A binder at this site has to reconcile two kinds of chemistry. The target, a quercetin 2,3-dioxygenase C-terminal cupin domain-containing protein from an Acidobacteriota bacterium, presents strands and loops in which arginines and glutamates lie among valines, threonines and glycines. Covering the nonpolar patches risks taking water away from charged neighbours, which then need other partners. Every structure and binding effect described here is a computed prediction, and none has been measured.

The target sequence is: MHELLLTLAVGALPPQQPEALRTTETRVRFEQSLSIRTREGAAQPVRVSLREWVVRNRQKASLPAGGLLVVHLRGGGPVFTSVDGSRTQRKDDEFFVVPAGATLTVETGNETCVFTVLEVQR

The starting binder, a nanobody of 123 residues, is: QVQLQESGGGLVQAGGSLRLSCTASGRTSSISTMGWFRQAPGKDREFVAAIDLSTGSTDNAGSVKGRFTISRDNAKNTVYLQMNSLKPEDTAVYYCAASYLSSATKPKDFNYWGQGTQVTVSS

The predicted pose of the binder on its target:
């Protein structure tokens, strides 16, 4: 029956909690803390992280840069981004940088966009 | 916005082989992982294999490692599951699934699911 097939396609998954229709999804791939020595000899902590950031179609989402971001648009472009108000159209497979303290804003069209975000925080 | 169509299921004797196919259509440009899950009667759905569509990197469940191989044809938006040395324990409905996340293996990380195809392995 059509209703049963739709249930198997949607409802046969283990829905222990409501499937949120999330506008964004984030998954951390790794994080590493290390200590670096400055020219003055002081030890300073550095955190490096890599995460995936999914922005569903027809959404506007923001990612504040706690540290420097290196961002890779893996798919779903072209898409407009803003970095502190400077608007740029990004293409699939493009890399770009977001300075620490800035905010990256993404406006998706009909395609869901997937980004990989490397962050270096001091 | 992504539809998945499985094919290739059927009845096969123990020790035999089958190849499942899954073709993705719709808005597929952001799909990062495709894979296979299975559900036997009275059991929970379990991970079988997945492939990262960008790198070709694969993951296999321990129970099928060495017997099942997942592969891709990105030009056709299709993944395949080659199932060799089939056992009666492999009898299940096999579901294709797709994820926006790379190297996904947990059911909660998959955004789209096919209707399933029956594989039956007789003694």
């Amino acid at each position: 029956m059509h209703e049963l097939l739709l249930t198997l396609a949607v409802g046969a998954l283990p829905p222990q909690q409501p499937e949120a229709l999330r506008t964004t999804e984030t998954r951390v791939r790794f994080e590493q803390s290390l200590s670096i020595r400055t020219r003055e000899g002081a030890a300073q902590p550095v955190r490096v992280s890599l995460r995936e950031w999914v922005v569903r179609n027809r959404q506007k989402a923001s990612l504040p840069a706690g540290g420097l971001l290196v961002v890779h648009l893996r798919g779903g472009g072209p898409v407009f981004t803003s970095v502190d108000g400077s608007r740029t159209q990004r293409k699939d497979d493009e890399f770009f940088v977001v300075p620490a303290g800035a905010t990256l804003t993404v406006e998706t069209g009909n395609e869901t966009c997937v980004f990989t975000v490397l962050e270096v925080q001091r | 916005q992504v539809q998945l169509q499985e094919s290739g299921g059927g009845l096969v004797q123990a020790g035999g082989s089958l190849r499942l196919s899954c073709t993705a259509s719709g808005r597929t440009s952001s799909i990062s992982t495709m894979g296979w899950f299975r559900q036997a009667p009275g059991k929970d759905r379990e991970f079988v294999a997945a492939i990262d569509l960008s790198t070709g990197s694969t993951d296999n469940a321990g129970s099928v490692k060495g017997r099942f191989t997942i592969s891709r044809d990105n030009a056709k938006n299709t993944v395949y599951l080659q199932m060799n040395s089939l056992k009666p324990e492999d009898t299940a409905v096999y579901y294709c699934a797709a994820s926006y996340l790379s190297s996904a293996t947990k059911p909660k990380d998959f955004n789209y699911w096919g209707q399933g195809t029956q594989v039956t392995v007789s003694s």

Numbering runs sequentially along each chain, without an antibody scheme. In the binder's CDR1, R27 touches target N110 and E111, while S29, S30 and S32 hydrogen-bond to target E111, the T112 backbone and R74, respectively. In its CDR3, Y100 and L101 supply packing, and S102 and N111 supply hydrogen bonds. Each step tests a mutation in the best design so far, called the reference, beginning with this one.

S30V, when placed in the reference, is predicted to shift binding very unfavorably. The serine's hydrogen bond to the target T112 backbone gives way to valine packing on V114, and the pose moves. Binder R27 loses its hold on target N110, and binder S29 its bond to E111. A new backbone bond from binder S103 to target R27 apparently cannot make up for this loosening of CDR1.

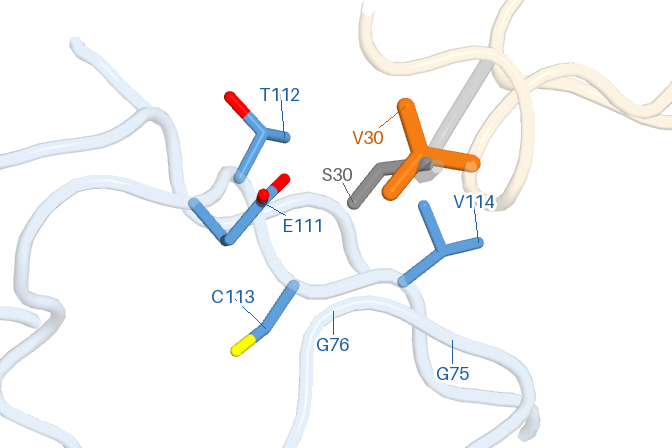
S30V near target G75, T112 and V114, with the old side chain in gray, the new one in orange and target residues in blue. The close-ups each come from a single predicted structure, whose polar contacts are dashed; a bond that most other predictions lack is treated as absent in the text.

The binder carrying Y100W is predicted to underperform the reference. Tryptophan keeps the tyrosine's packing on target V54, R56, T112 and V114, and its backbone bond to R74. The larger ring finds no new partner, while binder N111 loses its bond to target E25, perhaps because the extra bulk disturbs the rest of CDR3.

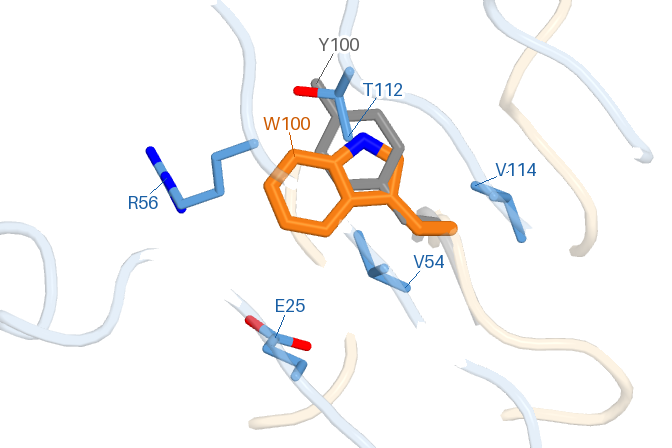
Y100W with target E25, V54, R56, T112 and V114.

Relative to the reference, S30T makes the modelled interaction weaker. Threonine retains a hydroxyl, yet it gives up the bond to the target T112 backbone and packs on G75 and V114. The pose shifts, and binder R27 and S29 lose the same contacts as with valine. The added methyl probably prevents the hydroxyl from sitting where serine's does.

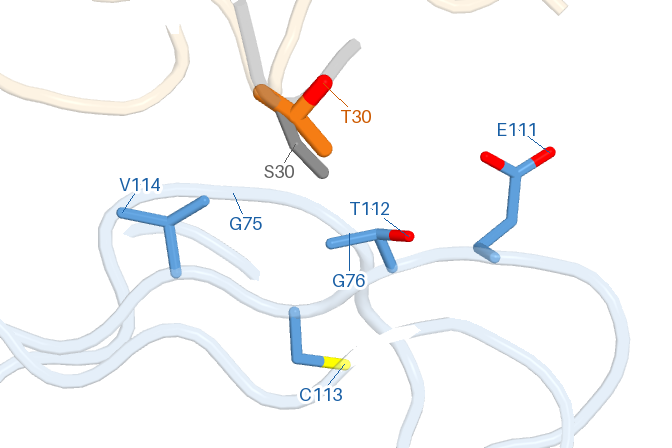
S30T beside target G75, T112 and V114.

Placing L101R in the reference shifts predicted binding sharply for the worse. Leucine lies against target R27 and E52, whereas the arginine variant has no reliable pose from which to read contacts. Although E52 offers an opposite charge, crowding another cation against target R27 may cost more than that pairing returns.

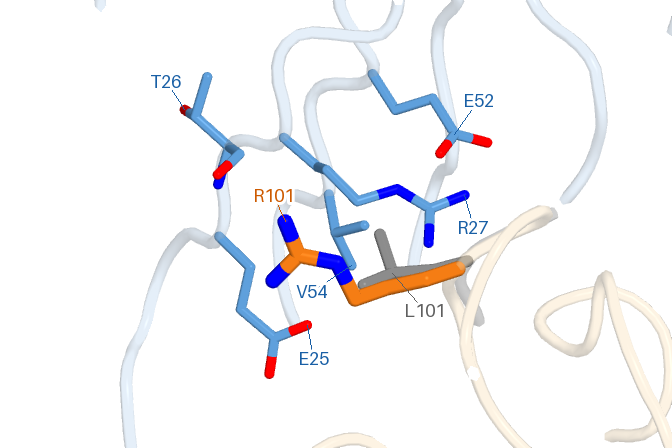
L101R, overlaid on the earlier design's pose, with target E25, R27, E52 and V54.

With S30I, the binder falls short of the reference in predicted binding. Isoleucine packs on target G75, T112 and V114 but cannot replace the serine's hydrogen bond. Again the pose moves, and CDR1 loses its contacts with target N110 and the S29 bond to E111. Nonpolar contact here seems a poor trade for holding the loop in register.

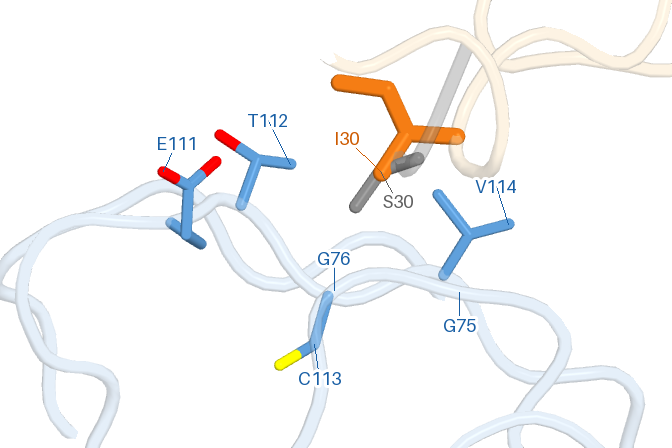
S30I against target G75, T112 and V114.

Compared with the reference, S102V makes the computed interaction much weaker. The serine bonds to target R27 and E52 through its backbone, and to R27, R29 and E52 through its side chain. With valine, no dependable pose emerges. The mutation both removes a hydroxyl and adds a branch beside the backbone, and this step cannot separate those effects.

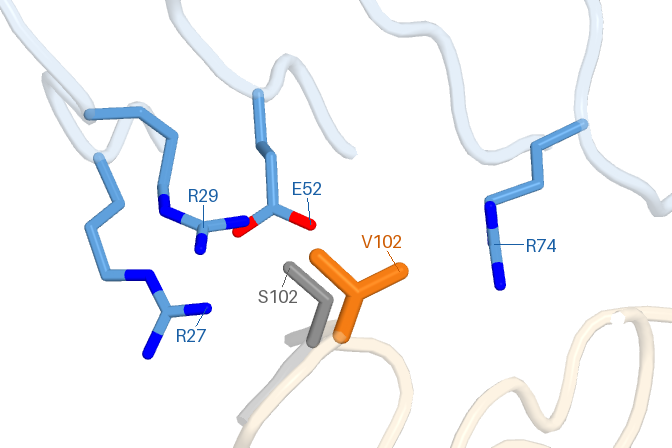
S102V among target R27, R29, E52 and R74.

Y100E, introduced into the reference, moves predicted binding strongly in the unfavorable direction. Glutamate forms a salt bridge with target R56 and still touches V54 and T112, but the V114 packing and the backbone bond to R74 disappear. In the shifted pose, binder N111 reaches target L21, while binder S30 loses its bond to T112. An ion pair appears to be a poor substitute for the ring.

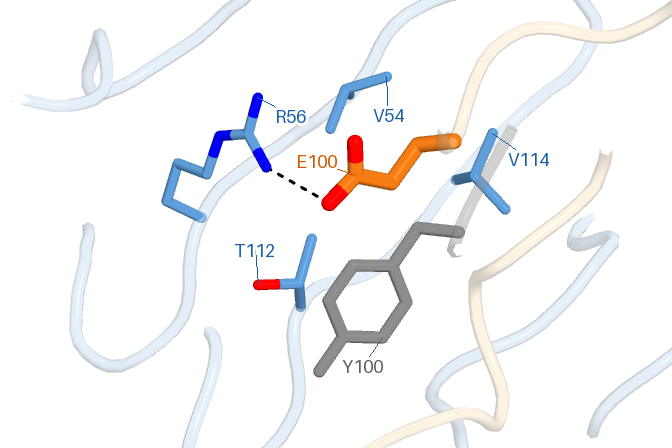
Y100E with target V54, R56, T112 and V114.

The S32D variant is expected to bind far less well than the reference. Serine hydrogen-bonds to target R74, which makes aspartate look like a natural partner, but the complex cannot be placed with confidence. No new contacts are available to explain this, though a partly buried carboxylate is costly unless its geometry is just right.

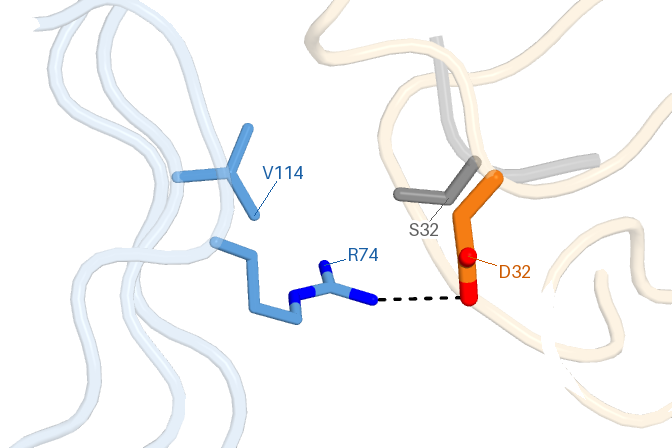
S32D next to target R74 and V114.

Against the reference, S30Y greatly weakens the predicted interaction. The small residue that bonds to the target T112 backbone becomes a large aromatic one, and no convincing pose remains. Together with the other mutations at this position, that suggests there is little room beyond a serine.

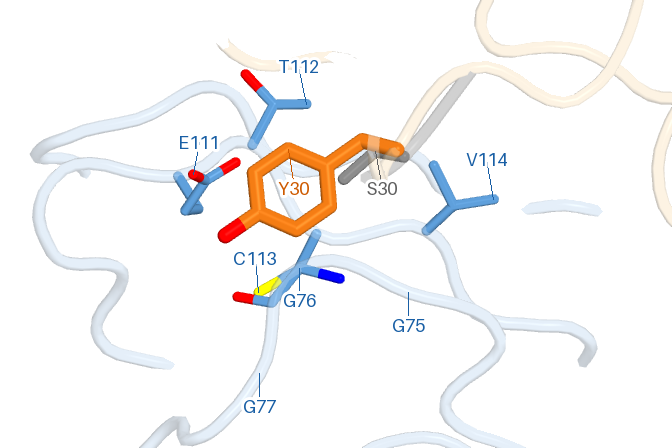
S30Y, superimposed on the earlier design's pose, near target G75, T112 and V114.

L101F, when placed in the reference, shifts predicted binding favorably. Phenylalanine keeps the leucine's contacts with target R27 and E52 and, with some movement of the pose, extends to E25, T26 and V54. A flat, neutral ring can lie across the aliphatic parts of charged side chains without adding a charge, which may explain the gain. L101F is carried forward in the new reference.

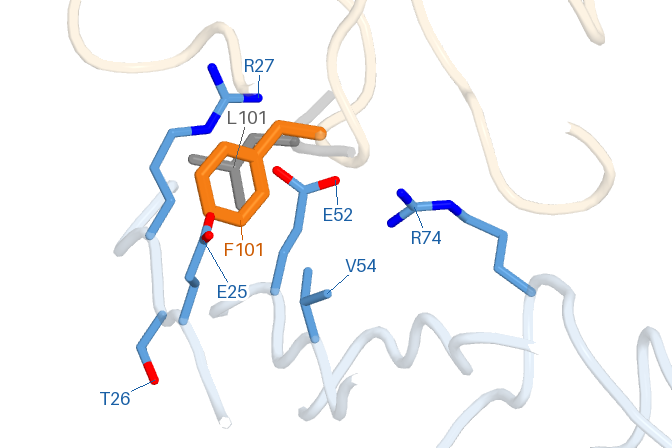
L101F with target E25, T26, R27, E52 and V54.

The binder carrying P107R roughly matches this reference in modelled binding. Proline has no persistent contact with the target, and arginine only grazes target P15. The position seems too peripheral for the new charge to matter, and the proline stays.

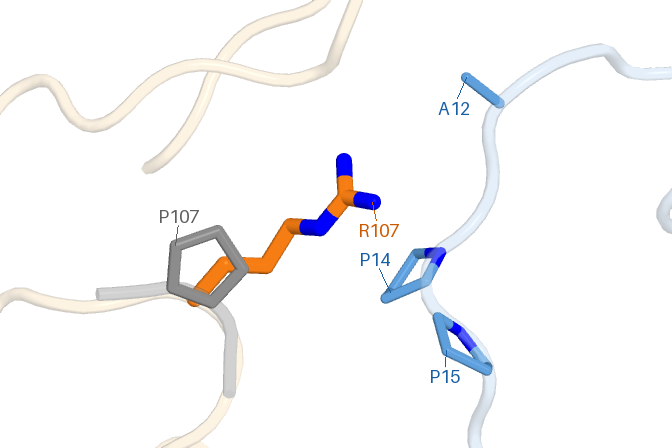
P107R near target A12, P14 and P15.

Relative to the reference, S102L makes the predicted interaction neither appreciably stronger nor weaker. The side-chain bonds to target R29 and E52 go, but the backbone bonds to R27 and E52 survive a shift in pose, and leucine packs on R74. So the hydroxyl appears replaceable, at least alongside binder F101. Valine may have suffered from branching closer to the backbone, although it was tested alongside L101. Serine is retained.

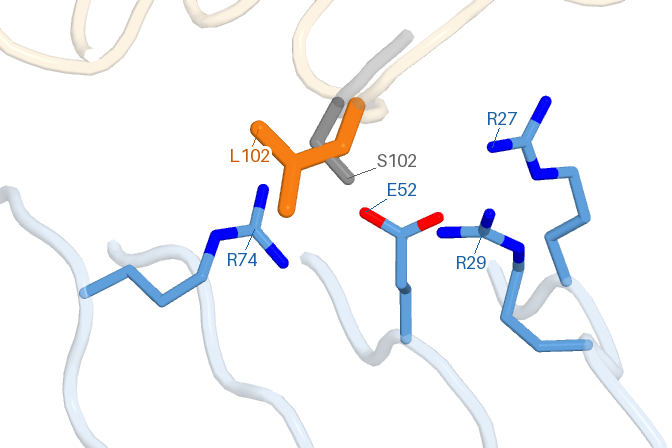
S102L among target R27, R29, E52 and R74.

Putting S102Y into the reference is predicted to shift binding heavily for the worse. The binder adopts a different pose, with tyrosine packing on target E25, R27 and E52 and hydrogen-bonding to E52. Its backbone now bonds to E25, abandoning R27 and E52. Serine and leucine both keep those original backbone bonds, which suggests they matter more than the tyrosine's new contacts.

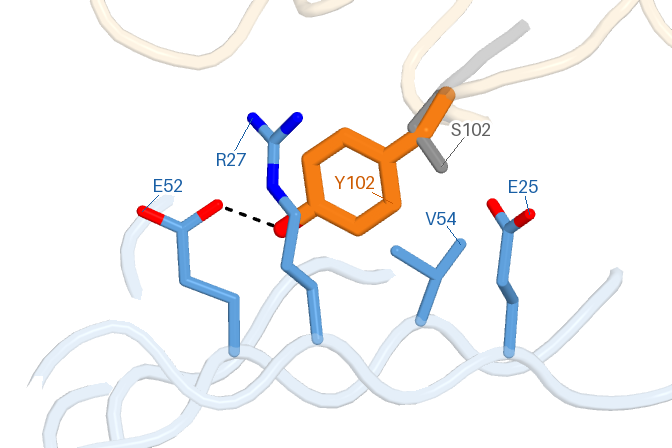
S102Y, with the old binder laid onto the new pose, beside target E25, R27, E52 and V54.

With Y100L, the binder is predicted to underperform the reference by a wide margin. Leucine preserves packing on target V54, T112 and V114 and the backbone bond to R74, but it loses R56 and the pose shifts. That modest change hardly explains so large a drop. The tyrosine's flat shape may fill this patch in a way that leucine cannot.

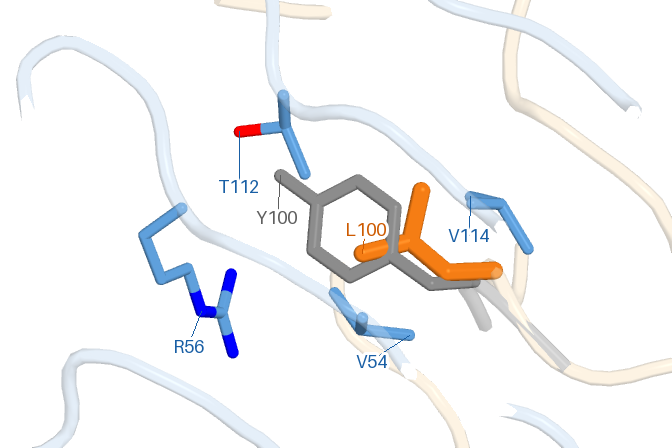
Y100L with target V54, R56, T112 and V114.

Compared with the reference, N111H makes the computed interaction stronger. Histidine hydrogen-bonds to target E25 just as asparagine does, so the visible gains lie elsewhere. As the pose adjusts, binder S30 packs on target G75 and binder Y112 bonds to target R56. The imidazole may hold E25 in a geometry that seats both loops better. N111H joins L101F in the reference.

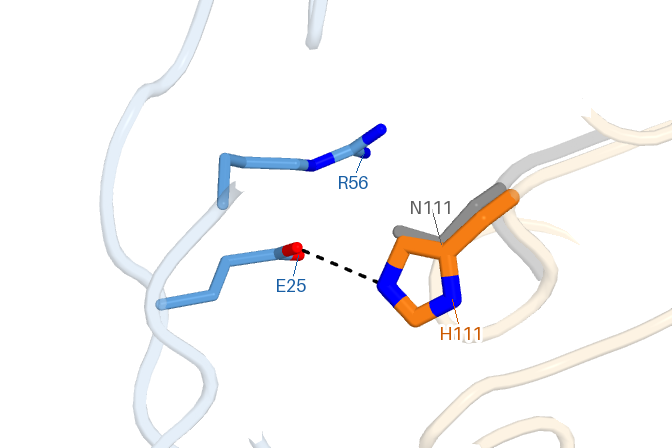
N111H with target E25 and R56.

Y100E, placed in this updated reference, again shifts predicted binding very unfavorably. The salt bridge to target R56 forms and V54 packing persists, but the tyrosine's contacts with T112, V114 and R74 are lost. Binder S30 exchanges its T112 backbone bond and its G75 and V114 contacts for packing on T112, while binder D109 comes against target R27. In both backgrounds, then, the ring seems to help keep CDR1 in place.

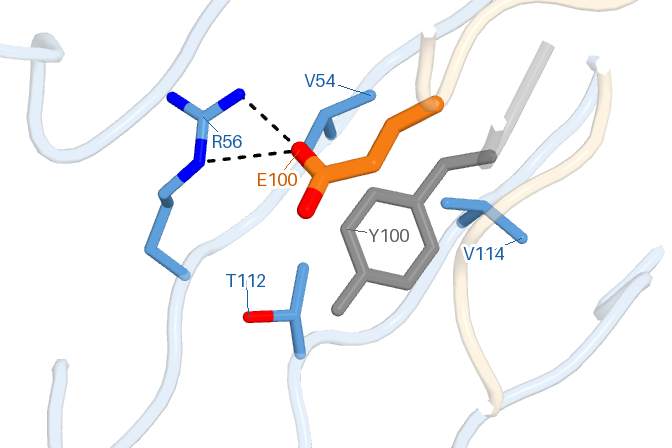
Y100E beside target V54, R56, T112 and V114.

The binder carrying F101K falls far below the reference in predicted binding. The ring spanning target E25, T26, R27, E52 and V54 is gone, and the lysine variant yields no trustworthy pose. As with arginine, a flexible cation seems ill-suited to this patch despite the nearby glutamates.

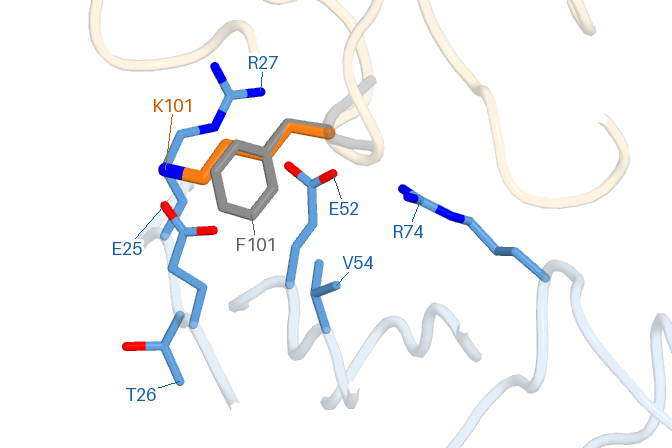
F101K, laid onto the earlier design's pose, with target E25, T26, R27, E52 and V54.

The best design overall carries L101F and N111H, and is predicted to bind far better than the starting nanobody, with a confidently modelled interface. That model also has binder Q1 hydrogen-bonded to target N57 and a salt bridge between binder D109 and target R27, though neither position was mutated.

Its sequence is: QVQLQESGGGLVQAGGSLRLSCTASGRTSSISTMGWFRQAPGKDREFVAAIDLSTGSTDNAGSVKGRFTISRDNAKNTVYLQMNSLKPEDTAVYYCAASYFSSATKPKDFHYWGQGTQVTVSS

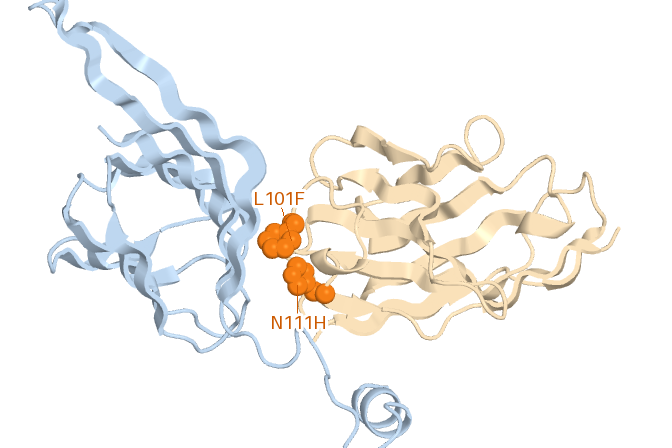
The whole final complex, with the target in pale blue, the binder in pale orange and the side chains that differ from the start as orange spheres.

For this target, the predictions favor a pair of neutral aromatic residues in CDR3, surrounded by well-placed hydrogen bonds. Binder position 100 does best as tyrosine, over target V54, T112 and V114, and position 101 as phenylalanine, across E25, T26, R27, E52 and V54. Binder position 102 needs a side chain that lets its backbone bond to target R27 and E52, as serine and leucine do, and position 111 prefers histidine to asparagine opposite E25. In CDR1, the predictions favor serine at 30, against the target T112 backbone, and at 32, against R74.

They argue against enlarging binder position 30, putting valine or tyrosine at 102, or changing the ring at 100 to tryptophan or leucine. Above all, they discourage adding charge at binder positions 32, 100 and 101: even with an opposite charge close by on the target, every such mutation tried is predicted to weaken binding greatly.